# A nanobody against a BTB domain-containing protein from Mycenaceae

Target sequence: MSSPPAKRQRTEDAPITRSEIWKRDGSVVLQAANTRFRVHWSILEQSSTVFRYMQALSRPADQPSVDGCPVVEISADPRDVEQLLNALYIPTFLSQKALPLPTVGSLIRLGRKYQFKDLFDSAVARLTDEYPITLEDFDAVRG

Starting nanobody, numbered sequentially: DVQLQASGGGSVQAGGSLRLSCVASQNISRFHVMGWYRQVPGSQRERVALIAPGLIMYAGSVEGRFTISRDNAKNSIYLQMNNLKPEDSAVYYCRAKSSGDYWGQGTQVTVSS

Predicted starting complex, target first:
Amino acid sequence: MSSPPAKRQRTEDAPITRSEIWKRDGSVVLQAANTRFRVHWSILEQSSTVFRYMQALSRPADQPSVDGCPVVEISADPRDVEQLLNALYIPTFLSQKALPLPTVGSLIRLGRKYQFKDLFDSAVARLTDEYPITLEDFDAVRG
Amino acid sequence: DVQLQASGGGSVQAGGSLRLSCVASQNISRFHVMGWYRQVPGSQRERVALIAPGLIMYAGSVEGRFTISRDNAKNSIYLQMNNLKPEDSAVYYCRAKSSGDYWGQGTQVTVSS
Repeated sequence: MSSPPAKRQRTEDAPITRSEIWKRDGSVVLQAANTRFRVHWSILEQSSTVFRYMQALSRPADQPSVDGCPVVEISADPRDVEQLLNALYIPTFLSQKALPLPTVGSLIRLGRKYQFKDLFDSAVARLTDEYPITLEDFDAVRG
Repeated sequence: DVQLQASGGGSVQAGGSLRLSCVASQNISRFHVMGWYRQVPGSQRERVALIAPGLIMYAGSVEGRFTISRDNAKNSIYLQMNNLKPEDSAVYYCRAKSSGDYWGQGTQVTVSS
């Protein structure tokens, strides 16, 4: 065997794992580093301008095959992606009375990066209302 | 007001490689999504690859063989095409989307068996 057909974008050889966030009827797979999440385009595009344009530009509207979910490579910490997806999929996630600061941070980082505007605004409001930290302070320390 | 210039097409034998370039007249950080499309005569343009900050998506027919990349400093995106097949022969177009929708001029790729 002279030439394996491996993808060359990844620099790590660690095994690919599936997140617990794996929707059986999902229409897209997000891959962050070595972690995959199977979710729905409709959920992502409803909440994110970036994903809305990605999905719209991915047409013409071919019917997806039974075998296929397209894979979107996402340059983000898989722990942050997990929190973002929890916020999108769990109706009471953002209703929690005390949302942990690391979770708020995840939502701020990814909400800004991928333009989940309403989620970002909610996370910033949580930061300033529940912690003595402004967005400016957060950016200066946590980046 | 936005211009996209695609280049790098040509003729190659099956199994060969080509690298396409698309240079924008404005800072590409202003676009939400950019990408490459291709069209054979008599068919609709089909999506080959899309790129946004921190997001990449490929058509299944090119995954593993093509690589899209972005260079903000050069206001450019690229398409590295490896292991080319005759069915990859097409005119390749770059596209950029913000509030507006912009297309570049095509560059011909011809892959002979």

All structures and outcomes here come from computation, and none has been measured in an experiment.

## The CDR loops and the target's helical face

Is p.Val33Leu with p.Lys97Ala a neutral change for binding?

Prediction: No, it is highly detrimental, and the starting design remains the baseline. Binder Val33 in CDR1 lies against target Tyr53, Met54 and Leu57, while Lys97 in CDR3 touches that same tyrosine and leucine. The variant has no reliable pose. Leucine may overfill the valine's space, but this pair cannot separate the mutations.

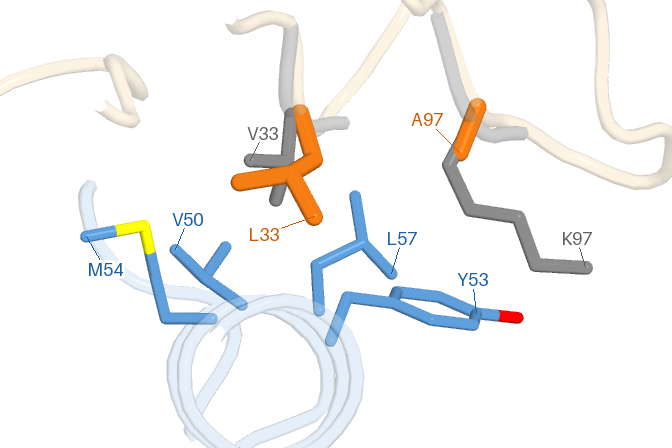
Mutations p.Val33Leu and p.Lys97Ala on the baseline's pose near target Tyr53, Met54 and Leu57, with old side chains gray, new ones orange and target residues blue. The close-ups each come from a single predicted structure, whose polar contacts are dashed; some don't hold up in repeat predictions, and the text doesn't count them.

Does p.Gly54Thr with p.Arg95Tyr improve, impair or maintain binding?

Prediction: It likely impairs binding severely. The backbone of binder Gly54 in CDR2 hydrogen-bonds to target Ser75 and Tyr114, and Arg95 in CDR3 rests on target Leu57. No convincing complex emerges. Branched threonine may strain the loop, or the rigid tyrosine may fit poorly.

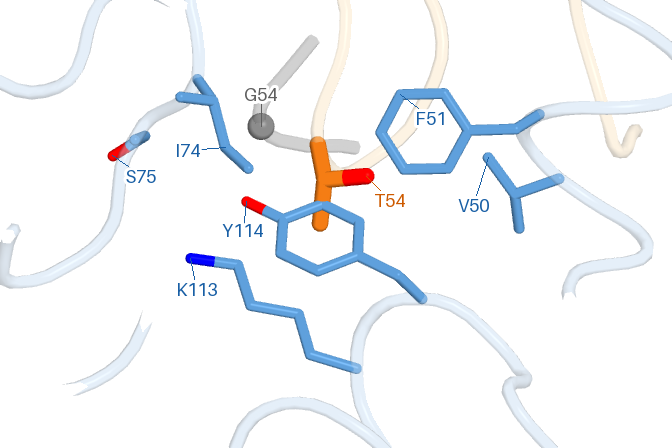
Mutation p.Gly54Thr on the baseline's pose, near target Ser75 and Tyr114.

How does the variant with p.Leu50Phe and p.Tyr58Trp bind compared with the baseline?

Prediction: Much more weakly. In CDR2, Leu50 nestles against target Met54, Leu57 and Ser58, whereas Tyr58 only grazes target Glu73. Both replacements are larger, so crowding is plausible, though the uncertain pose cannot show where.

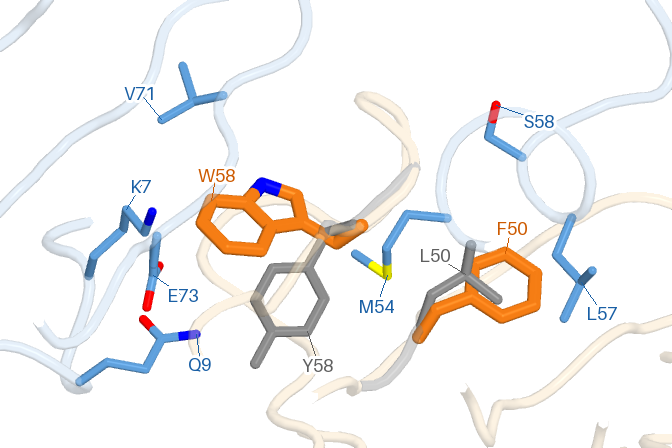
Mutations p.Leu50Phe and p.Tyr58Trp on the baseline's pose, near target Met54, Leu57 and Glu73.

Does p.Leu55Tyr leave binding unchanged?

Prediction: No, it does great harm. Binder Leu55 sits among target Phe51, Met54, Val72, Ile74 and Tyr114, a hydrophobic pocket between helices and a strand. With tyrosine, the model finds no dependable placement. The pocket probably cannot accommodate a long ring with a polar tip.

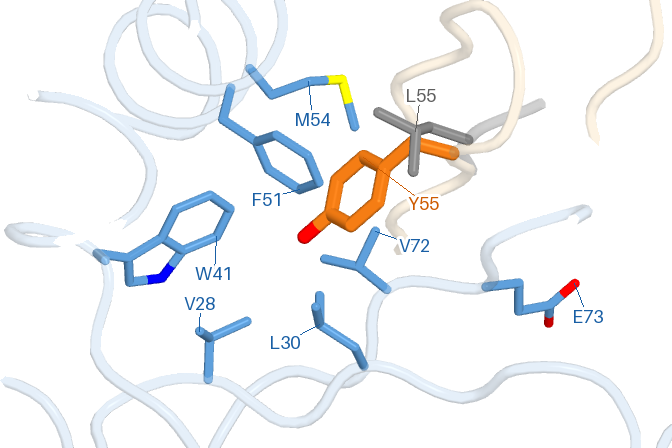
Mutation p.Leu55Tyr on the baseline's pose, near target Phe51, Met54 and Val72.

## CDR2 and its surroundings

Is binding improved, impaired or maintained by p.Pro53Ser with p.Ser99Thr?

Prediction: Likely improved, and this variant becomes the baseline. Binder Pro53 hardly reaches target Tyr114, but serine hydrogen-bonds to the backbone of target Lys113. Binder Leu55 adds contact with target Val50, while Gly54 loses its bond to target Tyr114. CDR3 position 99 makes no lasting contact either way, so Ser53 is the likelier contributor, though it is not tested alone.

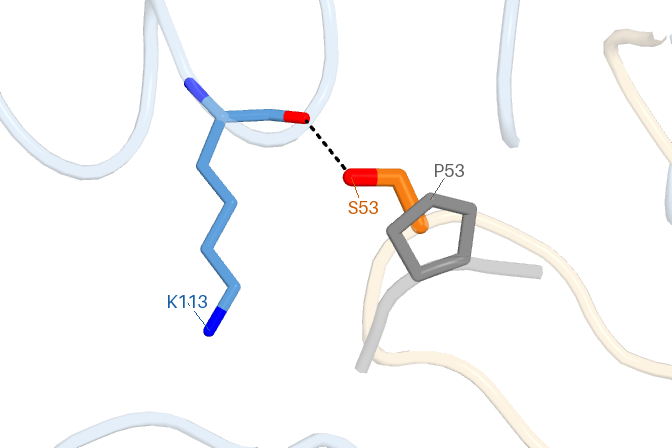
Mutation p.Pro53Ser beside target Lys113.

How does the p.Tyr58His variant compare with the baseline?

Prediction: It binds more weakly. Either ring merely brushes target Glu73, so local contacts do not explain the decline. Elsewhere, the binder's framework Tyr37 loses its hydrogen bond to the backbone of target Leu57, suggesting an indirect effect.

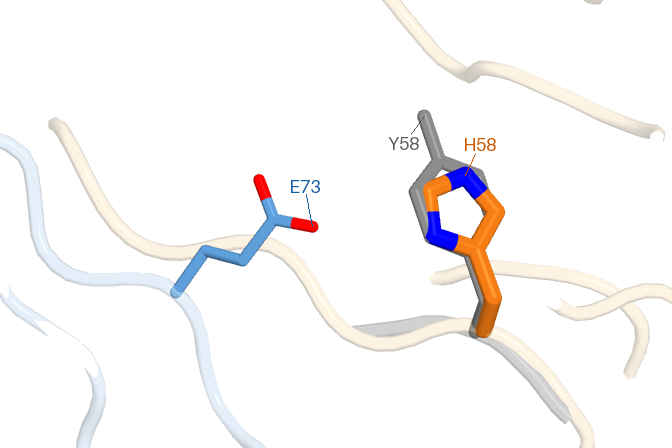
Mutation p.Tyr58His beside target Glu73.

Is p.Ala52Gly neutral as far as binding goes?

Prediction: Yes, roughly neutral, and the baseline keeps alanine. Both residues only skim target Val50 and Met54, so the methyl group apparently contributes little.

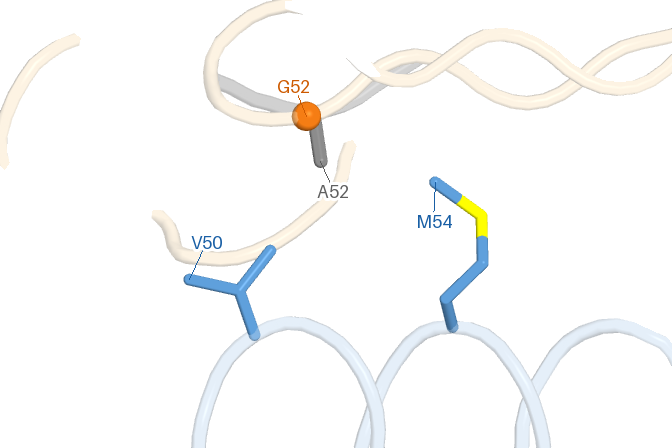
Mutation p.Ala52Gly near target Val50 and Met54.

Would p.Ser53Gly with p.Lys97Pro strengthen, weaken or preserve binding?

Prediction: It likely weakens binding greatly, leaving no trustworthy pose. Glycine removes the hydroxyl available to bond with target Lys113. Proline constrains CDR3 where lysine meets target Tyr53 and Leu57. Either could be responsible.

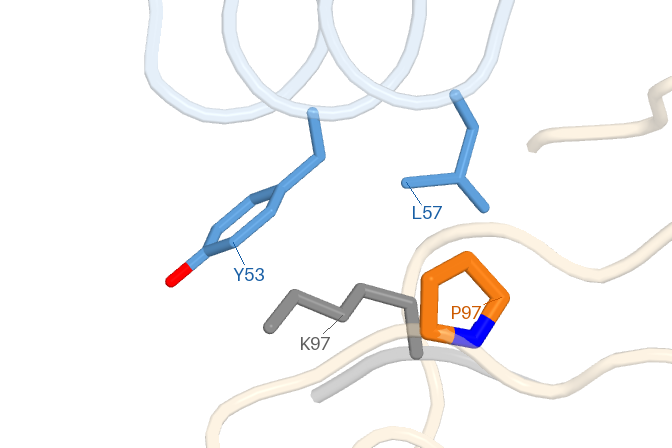
Mutation p.Lys97Pro on the baseline's pose, near target Tyr53 and Leu57.

How tightly does the p.Leu50Gln variant bind relative to the baseline?

Prediction: Far less tightly. Glutamine keeps contact with target Met54 but lets go of Leu57 and Ser58. Binder Val33 and Met57 also lose packing, and Tyr37 loses its hydrogen bond. New contacts from binder His32 to target Tyr53 and binder Ala52 to target Met54 do not compensate. A polar amide seems ill suited to this greasy patch.

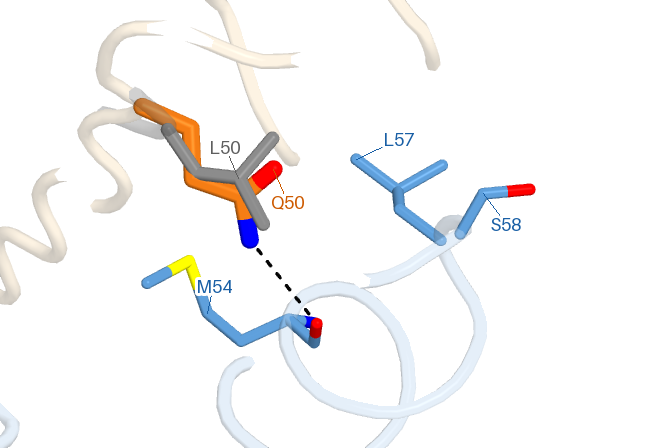
Mutation p.Leu50Gln facing target Met54, Leu57 and Ser58.

Is combining p.Leu50Asn and p.Ile56Leu a neutral change?

Prediction: No, it is detrimental. Asparagine, like glutamine, retains only target Met54. Binder Val33 loses that methionine, and Arg95 loses target Leu57. Binder Leu56 preserves the backbone hydrogen bond with target Glu73 and adds packing there, which makes position 50 the likelier cause.

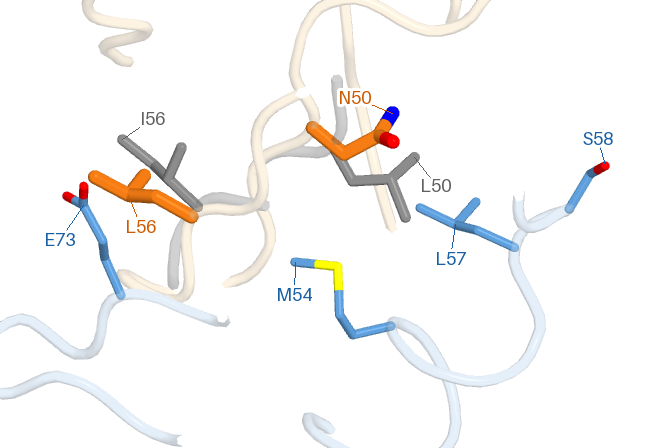
Mutations p.Leu50Asn and p.Ile56Leu near target Met54, Leu57, Ser58 and Glu73.

Does p.Gly54Lys help, hurt or maintain binding?

Prediction: It likely hurts badly. Binder Gly54 pairs its backbone with that of target Ser75, and the lysine variant has no credible pose. This turn may need glycine's small size or its access to unusual backbone angles.

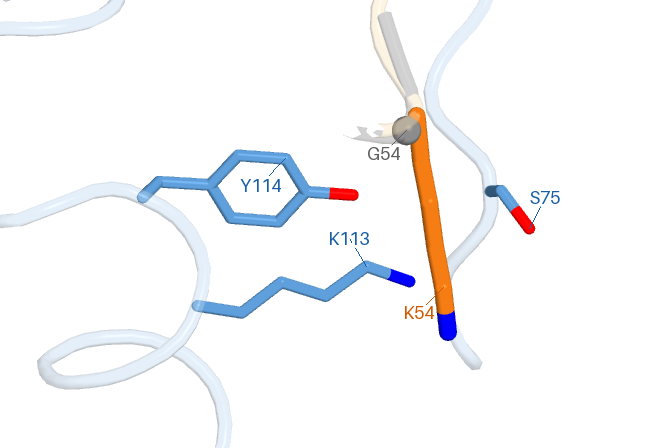
Mutation p.Gly54Lys on the baseline's pose, near target Ser75, Lys113 and Tyr114.

How does the variant carrying p.Ser53Trp and p.Ser98Ile measure up to the baseline?

Prediction: It binds much more weakly and cannot be placed with confidence. Binder Ser53 bonds to target Lys113, while Ser98 in CDR3 lightly touches target Tyr53. Both small polar residues become bulky and hydrophobic, so clashes or lost hydrogen bonding could explain the result.

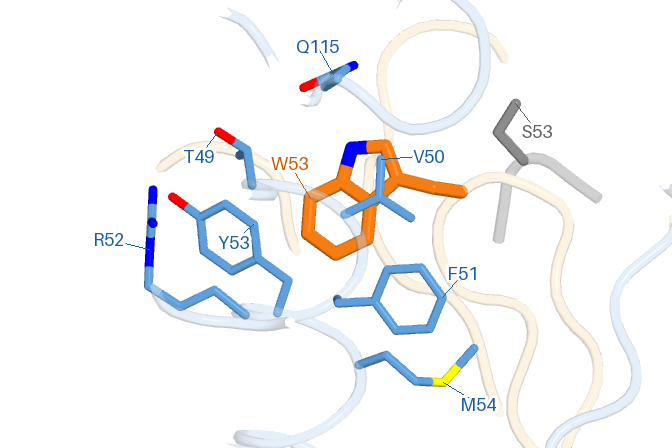
Mutation p.Ser53Trp on the baseline's pose, near target Thr49, Val50 and Phe51.

## CDR3, CDR1 and the edges of CDR2

Is p.Lys97Ala by itself neutral for binding?

Prediction: No, it is beneficial, and it joins the baseline. Alanine still touches target Tyr53 and Leu57. The backbone of binder Ser98 gains a hydrogen bond to target Tyr53, and His32 reaches target Thr49, although Leu55 loses target Val50. Removing the long, charged chain may let CDR3 settle closer. This also points to p.Val33Leu as the problem in the first variant, albeit on a different baseline.

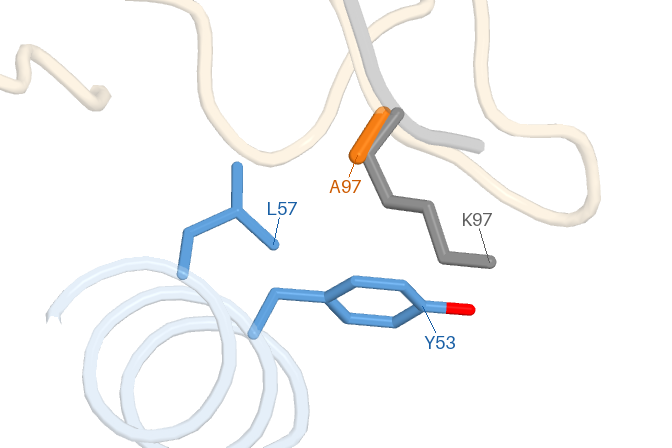
Mutation p.Lys97Ala beside target Tyr53 and Leu57.

Does p.His32Ile with p.Ile56Leu improve, impair or maintain binding?

Prediction: It likely improves binding, and both mutations are carried forward. In CDR1, isoleucine keeps target Tyr53 and trades Thr49 for Val50, a more hydrophobic partner. Binder Leu56 maintains the backbone bond with target Glu73, and Ser53 now packs against target Tyr114 and bonds to it through its own backbone. The gain comes despite binder Glu63 approaching the like-charged target Glu73, and neither mutation can take sole credit.

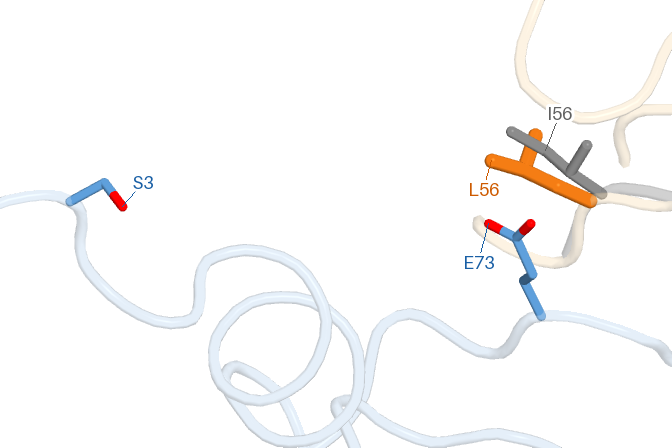
Mutation p.Ile56Leu near target Glu73 and Ser3.

How does the p.Gly54Pro variant bind compared with the baseline?

Prediction: Far more weakly, without a well-defined pose. Proline restricts the backbone and lacks an amide hydrogen, which probably disrupts the turn that bonds to target Ser75. Like lysine, it argues for glycine here.

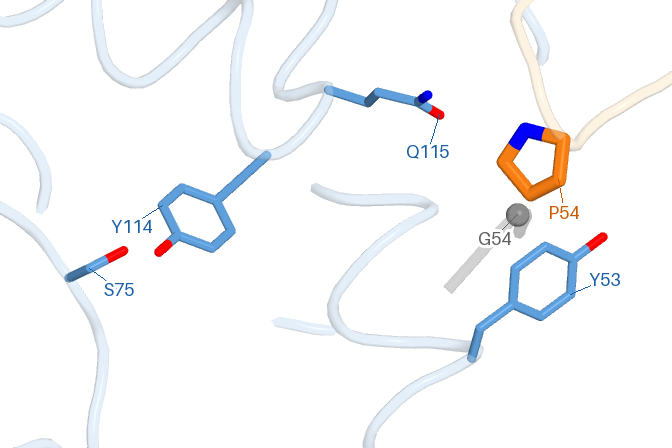
Mutation p.Gly54Pro on the baseline's pose, near target Ser75 and Tyr114.

Is p.Ala59Asn a neutral change for binding?

Prediction: Yes, essentially, and it is not adopted. Binder Ala59, at the end of CDR2, scarcely meets target Gln63, whereas asparagine leans on target Asp62. Extra contact with this loop seems to add little.

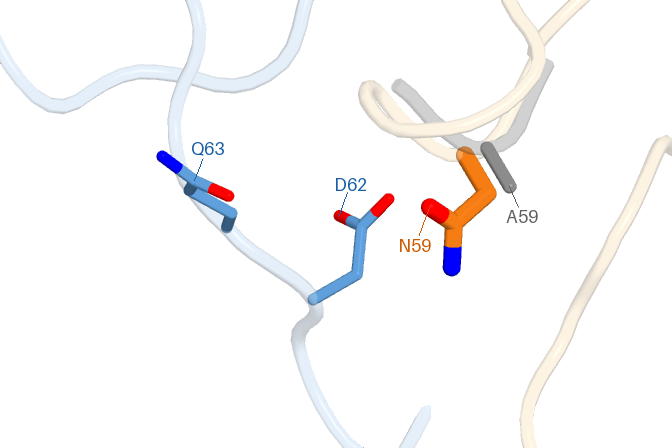
Mutation p.Ala59Asn near target Asp62 and Gln63.

## What the target wants from a binder

The best design carries p.His32Ile, p.Pro53Ser, p.Ile56Leu, p.Lys97Ala and p.Ser99Thr. Its interface is modelled with confidence, and it is predicted to bind far better than the starting nanobody.

Final sequence: DVQLQASGGGSVQAGGSLRLSCVASQNISRFIVMGWYRQVPGSQRERVALIASGLLMYAGSVEGRFTISRDNAKNSIYLQMNNLKPEDSAVYYCRAASTGDYWGQGTQVTVSS

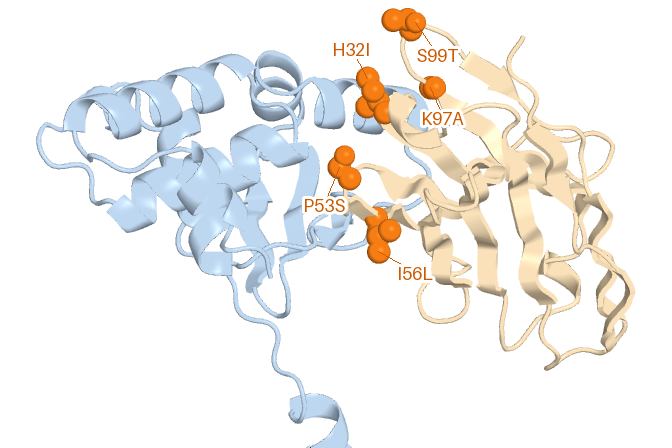
The final complex, with the target pale blue, the binder pale orange and side chains that differ from the start as orange spheres.

The predictions favor moderately sized hydrophobic side chains at the center. Binder Ile32, Val33 and Leu50 cover the target helix from Val50 to Ser58. Binder Leu55 fills the pocket around target Phe51, and Met57 lies against target Trp41, Pro70 and Val72.

Hydrogen bonds frame this core. Binder Gly54 and Leu56 pair with the backbone of target Ser75 and Glu73, and framework Tyr37 bonds to that of target Leu57. Small residues suit the edges, with binder Ser53 beside target Tyr114, Ala97 on target Leu57 and Ser98 bonding to target Tyr53. Binder Arg95 also rests on target Leu57, and Arg47 forms a salt bridge with target Asp62.

The predictions disfavor replacing binder Gly54, putting a polar amide at position 50, tyrosine at 55 or histidine at 58. With less certainty, because the mutations come in pairs, they also advise against added bulk at binder positions 33, 50 and 53.